Changing an antibody against a Pseudomonas secretion protein

The target is a Pseudomonas type II and III secretion system protein, or possibly one domain of it.

Target sequence: MRWKIALLLLASASAASVQAADLKFSSAVDFTKMEVLLKDDQGANPDLVHLSVALAPAATERARAISLEALGQPLNLSINGQHISTGTVRSELGGELRITMSRSVAKRLLPTLID

The binder is an antibody Fv with the starting sequence: VH: QVQLVQSGAEVKKPGSSVKVSCKASGGSISNLAISWVRQAPGQGLEWMGWIIPVLGAINYAQKFQGRVIITADESSNTAYMELNSLKSEDTAVYYCAKDPNYYNFDIYTVDAYAFDIWGQGTMVTVSS VL: DIVLTQTPLSLPVSLGDQASISCRSSQSLVTRFGNNALHWYLQKPGQSPKLLIYKASNRYSGVPDRFSGSGSGTDFTLKISRVEAEDLGVYFCSQSLEWPNVTFGAGTKLELK

The two are predicted to dock like this:
Amino acid sequence: MRWKIALLLLASASAASVQAADLKFSSAVDFTKMEVLLKDDQGANPDLVHLSVALAPAATERARAISLEALGQPLNLSINGQHISTGTVRSELGGELRITMSRSVAKRLLPTLID
Amino acid sequence: QVQLVQSGAEVKKPGSSVKVSCKASGGSISNLAISWVRQAPGQGLEWMGWIIPVLGAINYAQKFQGRVIITADESSNTAYMELNSLKSEDTAVYYCAKDPNYYNFDIYTVDAYAFDIWGQGTMVTVSS
Amino acid sequence: DIVLTQTPLSLPVSLGDQASISCRSSQSLVTRFGNNALHWYLQKPGQSPKLLIYKASNRYSGVPDRFSGSGSGTDFTLKISRVEAEDLGVYFCSQSLEWPNVTFGAGTKLELK
């Protein structure tokens, strides 16, 4: 039972087509530069917070590989253990990213970026 | 690969408006950044504005602010540029163009972008 | 607005010549992530512009290796190692430092002597 379930889970990790792929960042390791836009009164959605990051080389390759594998599929994004978003991957991700989040998500995330 | 096909040439009178279409194929217009660029006869290129529909983002060049309206219709996969209060100086070929990136609401690559795919151009002539 | 100054405005050549076109920016085009937001296009008569070089030095897909871009900051150069007839037309530089705001150089016409 358990080892066959484990084999099924290993084989079905790629066969779980309704399950979103995961892209997980640790800011201490993965971000070499980060900037936060907390307010933009001229923006289309002024309640949103934008995080701009440069990725370390290993994180860049991880983002590229995961996004390419997940093209057209849902992707769960998390940073420092905080869930940020789920969205459909439309293109390969590079080493310079902009990440959009609600203010409530930002309130949970931002303190972790300076710890 | 994405392709951009524009509406046909138009002849307009001064004071009227023109609306040029740019139909995308090979990708959803929602996830593209579509810019409009014009070229008067014998002149250089002039950027007018852009739309990124999935982000709800539109920007106009200062020169055209108040006269240009850029929209997108996801059901027809078509972007539009409307230029109002036409003058003879608005006689030009109007292009739509996209950058190489595909945009997602939540996360996207930020890059120094160029226009990799252009429409064929639409000649708009403004004369009495 | 960022002003791009191209020189020369007209460049007469013979086929097989090396050609060099300059683009100078009124301010640095280096982004906060270290990329140069400077691009090169070729417009042949009666055609839409075509992308040649993006981010100063990267050839776009399908562009022959006789085209090369160089430079950083404010001074940029496009070189053609051996001009062919299909290379004739008007070359534009453009900048996208303040995305989405874009400006273009006035163009350089590459033409036969």
């Amino acid at each position: 039972m358990r080892w066959k379930i484990a084999l099924l889970l290993l084989a079905s990790a790629s066969a779980a087509s309704v399950q979103a792929a995961d892209l997980k960042f640790s800011s201490a390791v993965d971000f070499t530069k980060m900037e936060v836009l907390l307010k933009d009164d001229q923006g289309a959605n002024p309640d949103l917070v934008h995080l701009s990051v440069a990725l370390a080389p290993a994180a860049t390759e991880r983002a590229r590989a995961i996004s390419l594998e997940a093209l057209g599929q849902p992707l769960n994004l998390s940073i420092n253990g905080q869930h940020i978003s789920t969205g459909t991957v439309r293109s390969e991700l590079g080493g310079e990213l902009r990440i959009t989040m609600s203010r409530s998500v930002a309130k949970r995330l931002l303190p972790t970026l300076i710890d | 690969q994405v392709q951009l096909v524009q509406s046909g040439a138009e002849v307009k009178k001064p004071g009227s408006s023109v609306k040029v279409s740019c139909k995308a194929s090979g990708g959803s217009i929602s996830n593209l950044a579509i810019s409009w660029v014009r070229q008067a006869p014998g002149q250089g290129l002039e950027w007018m504005g852009w739309i990124i529909p999935v982000l709800g983002a539109i920007n106009y060049a200062q020169k055209f602010q108040g006269r240009v309206i850029i929209t997108a219709d996801e059901s027809s996969n078509t972007a539009y540029m409307e230029l109002n209060s036409l003058k003879s100086e608005d006689t030009a070929v109007y292009y739509c163009a996209k950058d190489p990136n595909y945009y997602n609401f939540d996360i996207y690559t930020v890059d120094a972008y160029a226009f990799d795919i252009w429409g064929q151009g639409t000649m708009v002539t403004v004369s009495s | 607005d960022i002003v791009l100054t191209q020189t020369p405005l007209s460049l007469p050549v013979s086929l097989g010549d090396q050609a060099s076109i300059s683009c100078r920016s009124s301010q640095s085009l280096v982004t906060r992530f270290g990329n140069n937001a400077l691009h090169w296009y070729l417009q042949k008569p009666g055609q839409s512009p075509k992308l040649l070089i993006y981010k100063a030095s990267n050839r776009y897909s399908g562009v022959p290796d006789r085209f090369s871009g160089s430079g950083s900051g404010t001074d940029f150069t496009l070189k053609i190692s051996r001009v062919e007839a299909e290379d004739l037309g008007v070359y534009f530089c453009s900048q996208s430092l303040e995305w989405p705001n874009v400006t273009f150089g006035a163009g350089t016409k590459l033409e036969l002597k």

The site centres on the target strand running through Glu96, Arg98 and Thr100, which pairs backbone to backbone with CDR-H3. Nearby lie Arg90 and a hydrophobic patch of Leu77, Leu93 and Ile99. Antibody residues are marked VH or VL and numbered sequentially along each chain, while unmarked residues belong to the target. All structures and outcomes here are computed, with the interface scored in a model and nothing measured.

The starting antibody is the first working design. What happens when VH Tyr103 changes to Gln and VH Val110 to Tyr?

Prediction: The design scores far below the working design, with no reliable binding pose. VH Tyr103 only grazes Arg90, whereas VH Val110 pairs with the Glu96 backbone and rests against Leu97 and Arg98. A large ring may not fit there, though either change could be responsible.

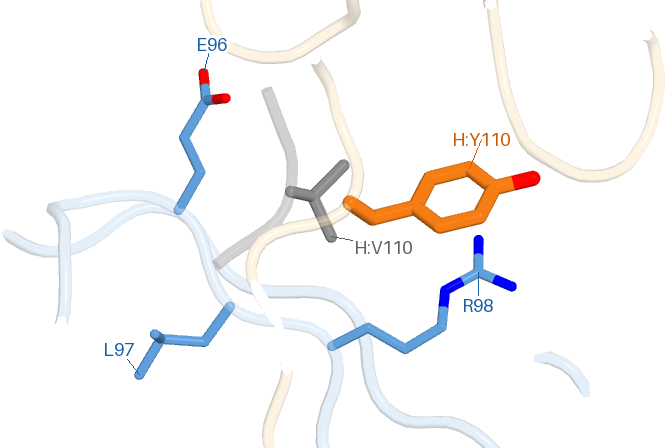
VH Val110 to Tyr near Glu96, Leu97 and Arg98, with the old side chain gray, the new one orange and target residues blue. In every panel, a dashed line is a polar contact in that particular model; the discussion ignores those that don't recur across predictions.

How does changing VH Phe105 to Asn, VH Ile107 to Glu and VH Thr109 to Asn turn out?

Prediction: Predicted binding is greatly reduced, and the model cannot place the antibody confidently. In the working design, VH Phe105 lies against Leu48 and Thr100, VH Ile107 fills the hydrophobic patch, and VH Thr109 hydrogen-bonds to the Gly94 backbone. Putting a charge into that patch is probably costly.

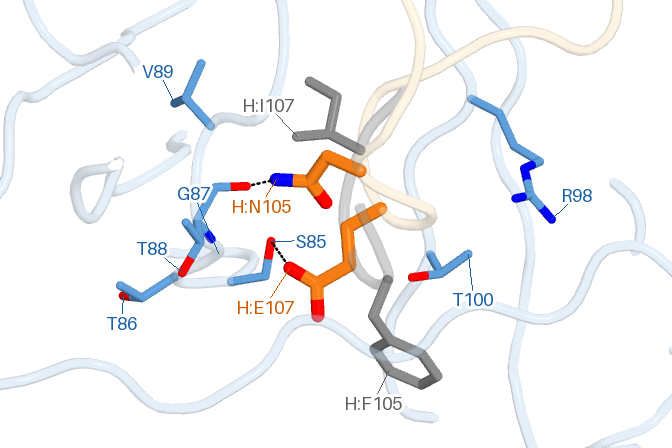
VH Ile107 to Glu and VH Phe105 to Asn, with Ser85 through Val89, Arg98 and Thr100.

What follows from VH Asn104 to Tyr with VL Asn35 to Tyr?

Prediction: This is a much poorer predicted binder, again without a dependable pose. The VH asparagine sits against Arg90 and the VL one hydrogen-bonds to Glu96. Tyrosine may be too bulky for either place.

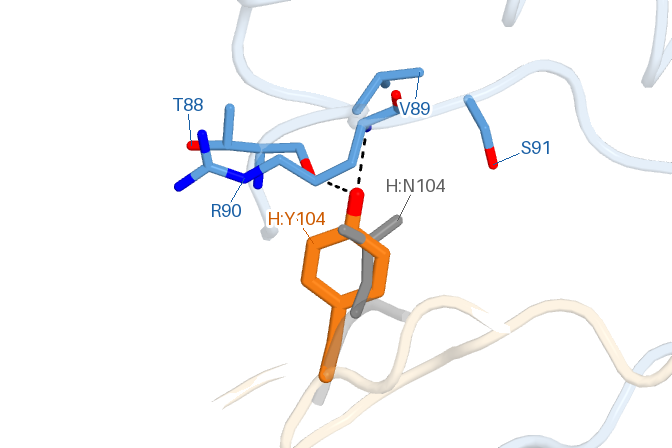
VH Asn104 to Tyr beside Thr88, Val89, Arg90 and Ser91.

What about VH Asn101 to Trp, VH Tyr102 to Phe and VH Tyr108 to Leu?

Prediction: By the model, the design is far less likely to bind. VH Asn101 skims Ser91, VH Tyr102 contacts Arg90 and Ser91, and VH Tyr108 lies along Arg98. Losing a ring beside arginine could matter, but the new pose is too uncertain to show a cause.

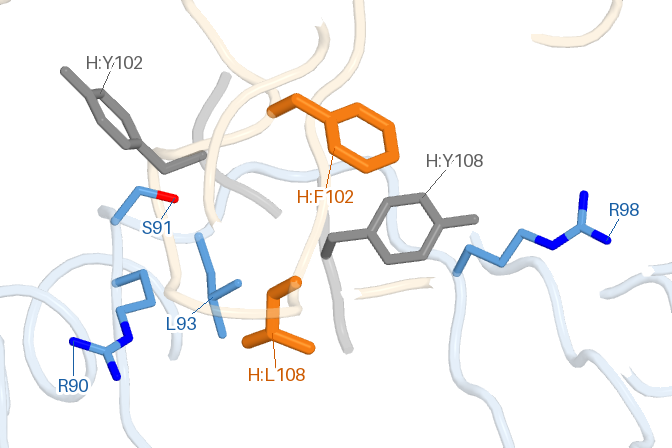
VH Tyr108 to Leu and VH Tyr102 to Phe, overlaid on the earlier pose with Arg90, Ser91, Leu93 and Arg98.

How does VH Asp106 to Gly fare together with VL Arg32 to Ile?

Prediction: The design scores above the working design and replaces it. The glycine gives up a hydrogen bond to Ser85 but stays paired with the Thr100 backbone. The isoleucine trades a salt bridge with Glu35 for packing against Glu35 and Ser52. Elsewhere, VH Ile58 pairs with Ala44 and VH Asn59 bonds to Asp40, while some Arg90 and Thr100 contacts go. Smaller side chains may let the antibody settle differently, but neither change can be credited alone.

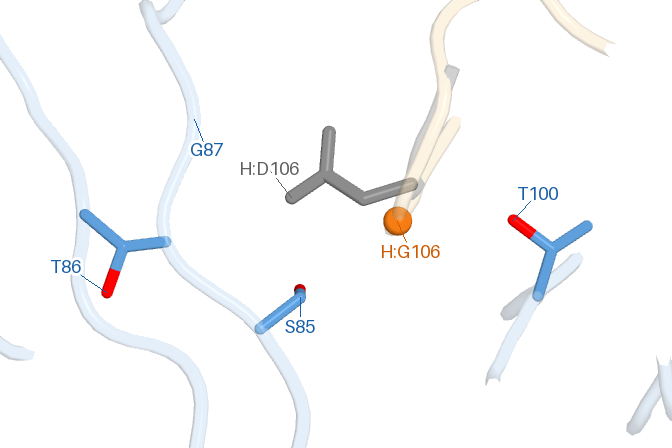
VH Asp106 to Gly near Ser85, Thr86, Gly87 and Thr100.

What does VL Phe33 to Ser do by itself?

Prediction: The design is inferior by the score. Serine hydrogen-bonds to Glu96 but gives up the ring's packing on Val53, Ala54 and Glu96. The polar contact apparently does not repay the lost nonpolar cover.

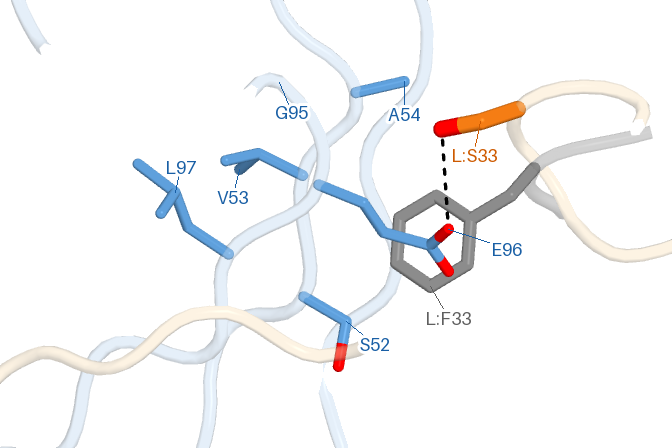
VL Phe33 to Ser facing Val53, Ala54, Glu96 and Leu97.

What comes of VH Tyr102 to Trp, VH Asn104 to Leu and VL Phe33 to His?

Prediction: The score falls far below that of the working design. Tryptophan still meets Arg90. Leucine touches Arg90 too, but cannot make the asparagine's hydrogen bond to the Thr88 backbone. Histidine retains Ala54 and Glu96 while losing Val53. Both losses may contribute.

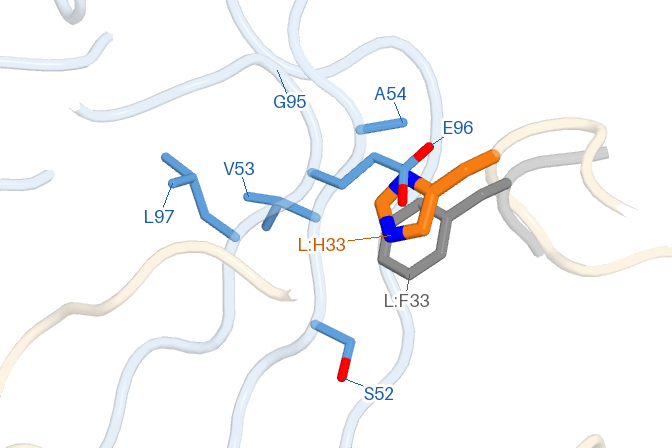
VL Phe33 to His with Val53, Ala54, Glu96 and Leu97.

How do VH Thr109 to Glu, VH Val110 to Lys and VL Phe33 to Tyr perform?

Prediction: They give a far poorer predicted binder. Glutamate keeps the bond to Gly94, and tyrosine keeps the ring contacts while adding hydrogen bonds to the Val53 and Leu97 backbones. Lysine preserves the strand pairing but brings positive charge beside Arg98, a plausible source of repulsion.

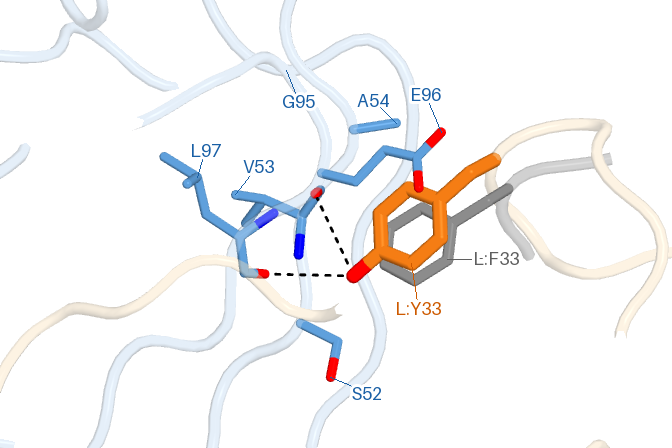
VL Phe33 to Tyr with Val53, Ala54, Glu96 and Leu97.

What is the effect of VH Tyr108 to Trp with VL Phe33 to His?

Prediction: Modelled binding is sharply reduced, and no trustworthy pose emerges. The original rings rest on Arg98 and on Val53, Ala54 and Glu96, respectively. Both replacements are aromatic, so size and polarity may matter as much as having a ring.

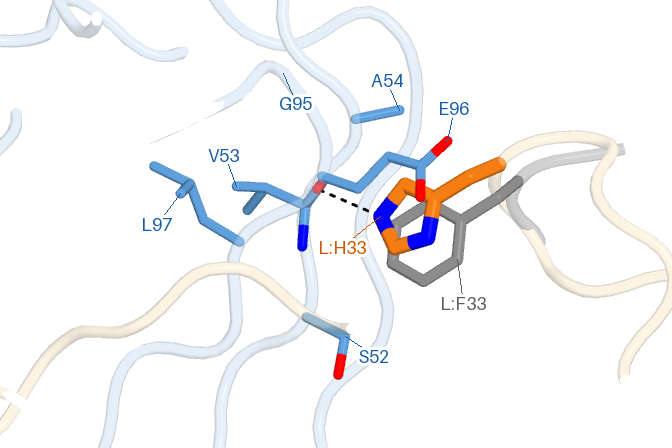
VL Phe33 to His near Ser52 through Ala54 and Gly95 through Leu97.

What happens with VH Tyr102 to Asp alone?

Prediction: Predicted binding is improved, and this becomes the working design. Tyrosine merely packs against Arg90. Aspartate keeps that contact, forms a salt bridge with it and hydrogen-bonds to Ser91, while VH Asn31 also engages Arg90. Matching the arginine's charge probably explains the gain.

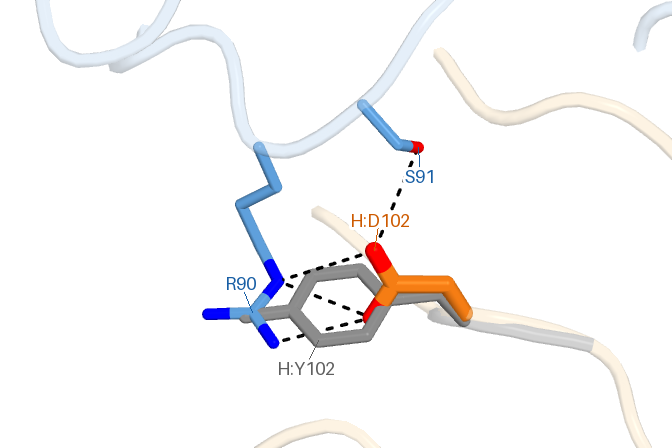
VH Tyr102 to Asp beside Arg90 and Ser91.

Where do VH Asn31 to Thr, VH Asp102 to Trp and VH Asn104 to Met lead?

Prediction: The design is far inferior by the score. All three new side chains only brush Arg90. The salt bridge disappears, along with hydrogen bonds to Arg90, Ser91 and Thr88. Dismantling this polar cluster seems to outweigh a bond gained between VL Asn35 and Glu96.

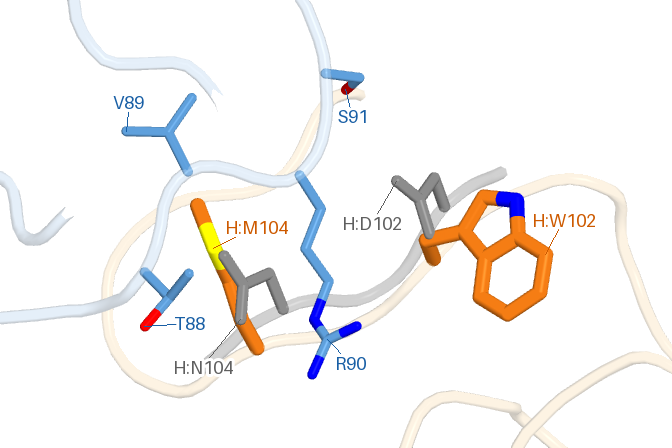
VH Asn104 to Met and VH Asp102 to Trp, with Thr88 through Ser91.

What results from VH Leu55 to Ile and VH Gly106 to Ala?

Prediction: The model finds binding much less likely. Both positions keep their Thr100 contacts, and a backbone bond to Asn45 passes to VH Gly56. However, VH Asn104 loses Thr88 and VH Phe105 loses Leu48. The added methyl or altered branching may shift the loops, though the contacts leave the large drop mostly unexplained.

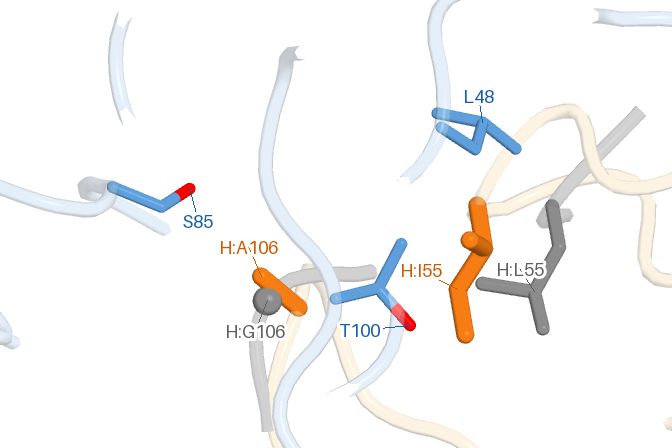
VH Gly106 to Ala and VH Leu55 to Ile, with Leu48, Ser85 and Thr100.

How does VH Thr109 to Arg with VL Asn35 to Met compare?

Prediction: It scores far below the working design. Arginine lies against Leu93 but loses threonine's hydrogen bond to Gly94, while methionine, like the asparagine, hardly reaches Glu96. VH Asn31 lets go of Arg90 and VH Asp102 of Ser91, suggesting that the long side chain displaces CDR-H3.

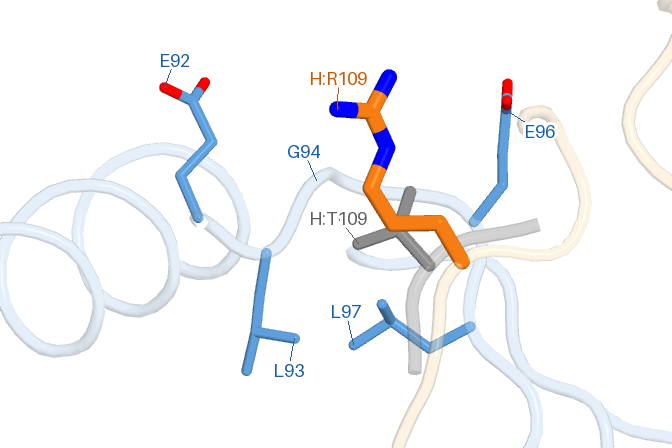
VH Thr109 to Arg near Glu92, Leu93, Gly94, Glu96 and Leu97.

What do VH Ala33 to Gly, VH Tyr113 to Asp and VL Trp99 to Tyr produce?

Prediction: This is a better predicted binder, and all three changes enter the working design. Aspartate replaces tyrosine's hydrogen bond to Arg98 with a salt bridge. VH position 33 has no lasting target contact before or after, and the new VL tyrosine just grazes Arg98. VH Trp47 and VH Tyr60 also reach Gln42. The charge pair is a likely contributor, though the changes arrive together.

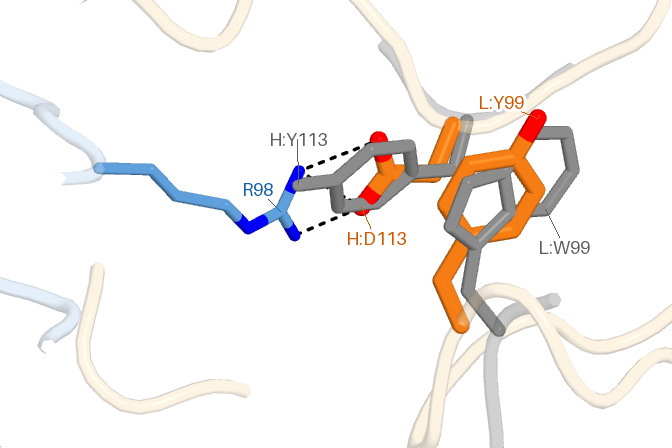
VH Tyr113 to Asp and VL Trp99 to Tyr, with Arg98.

What does VH Asp113 to Gly do alone?

Prediction: Predicted binding is greatly reduced. The Arg98 salt bridge vanishes, and glycine makes no sustained contact in its place. This single change supports the value of aspartate here, although glycine may also loosen the loop.

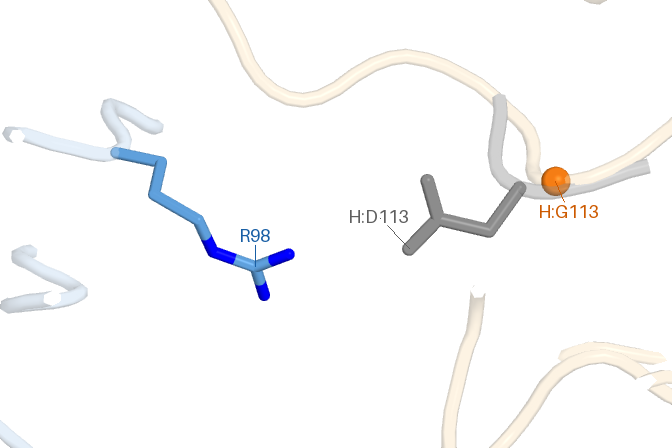
VH Asp113 to Gly beside Arg98.

What about VH Leu55 to Ile paired with VH Tyr108 to Arg?

Prediction: The design is much inferior by the score. Isoleucine still touches Thr100. Arginine keeps the backbone pairing but sets a like charge against Arg98, and the VH Asp113 salt bridge is lost. Repulsion is plausible, though the isoleucine also appears in an earlier low-scoring design.

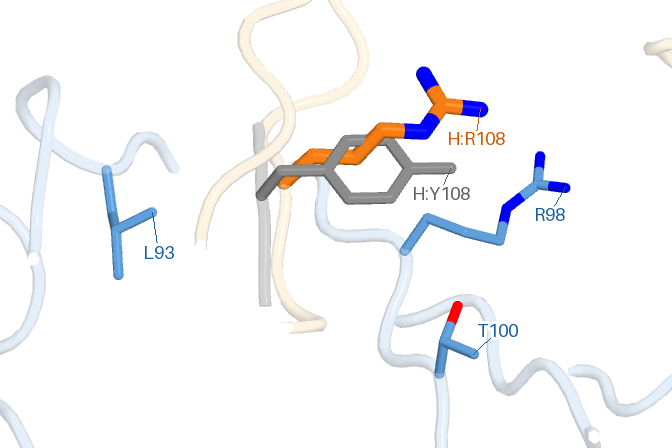
VH Tyr108 to Arg near Leu93, Arg98 and Thr100.

How do VH Asn59 to Ser and VH Val110 to Glu turn out?

Prediction: The design is far less likely to bind, by the model. Serine loses the Asp40 hydrogen bond and scarcely reaches Gln42. Glutamate keeps the strand pairing but puts negative charge near Glu96. Flanked by Glu96 and Arg98, this position may suit neither charge.

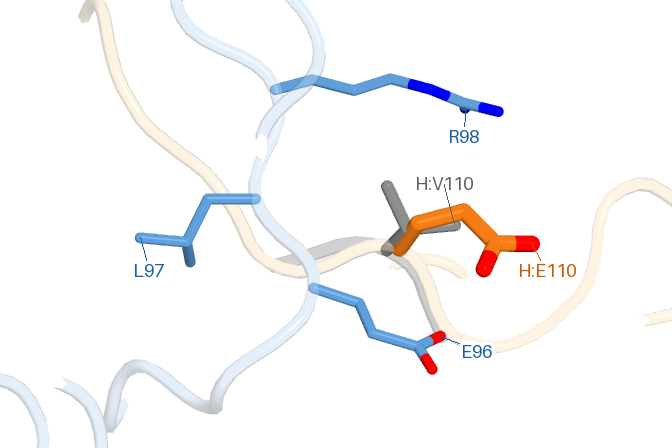
VH Val110 to Glu among Glu96, Leu97 and Arg98.

The best design overall carries VH Ala33 to Gly, VH Tyr102 to Asp, VH Asp106 to Gly, VH Tyr113 to Asp, VL Arg32 to Ile and VL Trp99 to Tyr. It scores far above the start, with a confidently predicted interface.

Final sequence: VH: QVQLVQSGAEVKKPGSSVKVSCKASGGSISNLGISWVRQAPGQGLEWMGWIIPVLGAINYAQKFQGRVIITADESSNTAYMELNSLKSEDTAVYYCAKDPNDYNFGIYTVDADAFDIWGQGTMVTVSS VL: DIVLTQTPLSLPVSLGDQASISCRSSQSLVTIFGNNALHWYLQKPGQSPKLLIYKASNRYSGVPDRFSGSGSGTDFTLKISRVEAEDLGVYFCSQSLEYPNVTFGAGTKLELK

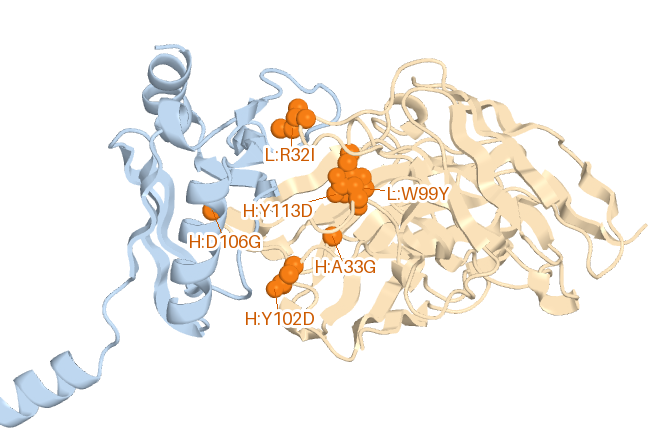
The final complex, with the target pale blue, the binder pale orange and side chains that differ from the start as orange spheres.

The predictions favor a CDR-H3 that pairs with the backbone of Glu96, Arg98 and Thr100, with aspartates at VH 102 and VH 113 meeting Arg90 and Arg98. They also favor nonpolar cover from VL Phe33 over Ala54 and Glu96. These three side chains have the clearest support, from single changes.

Evidence from combined changes is less certain. It points to VH Gly106 against the strand, VH Ile107 in the hydrophobic patch, VH Tyr108 along Arg98, a small uncharged VH Val110, and VL Ile32 against Glu35 and Ser52. Short polar side chains appear to suit VH Asn31, VH Asn59, VH Asn104 and VH Thr109, which bond to Arg90, Asp40, Thr88 and Gly94, respectively. The predictions argue against extra bulk along the paired strand, charge in the hydrophobic patch, and like charges beside Glu96 or Arg98.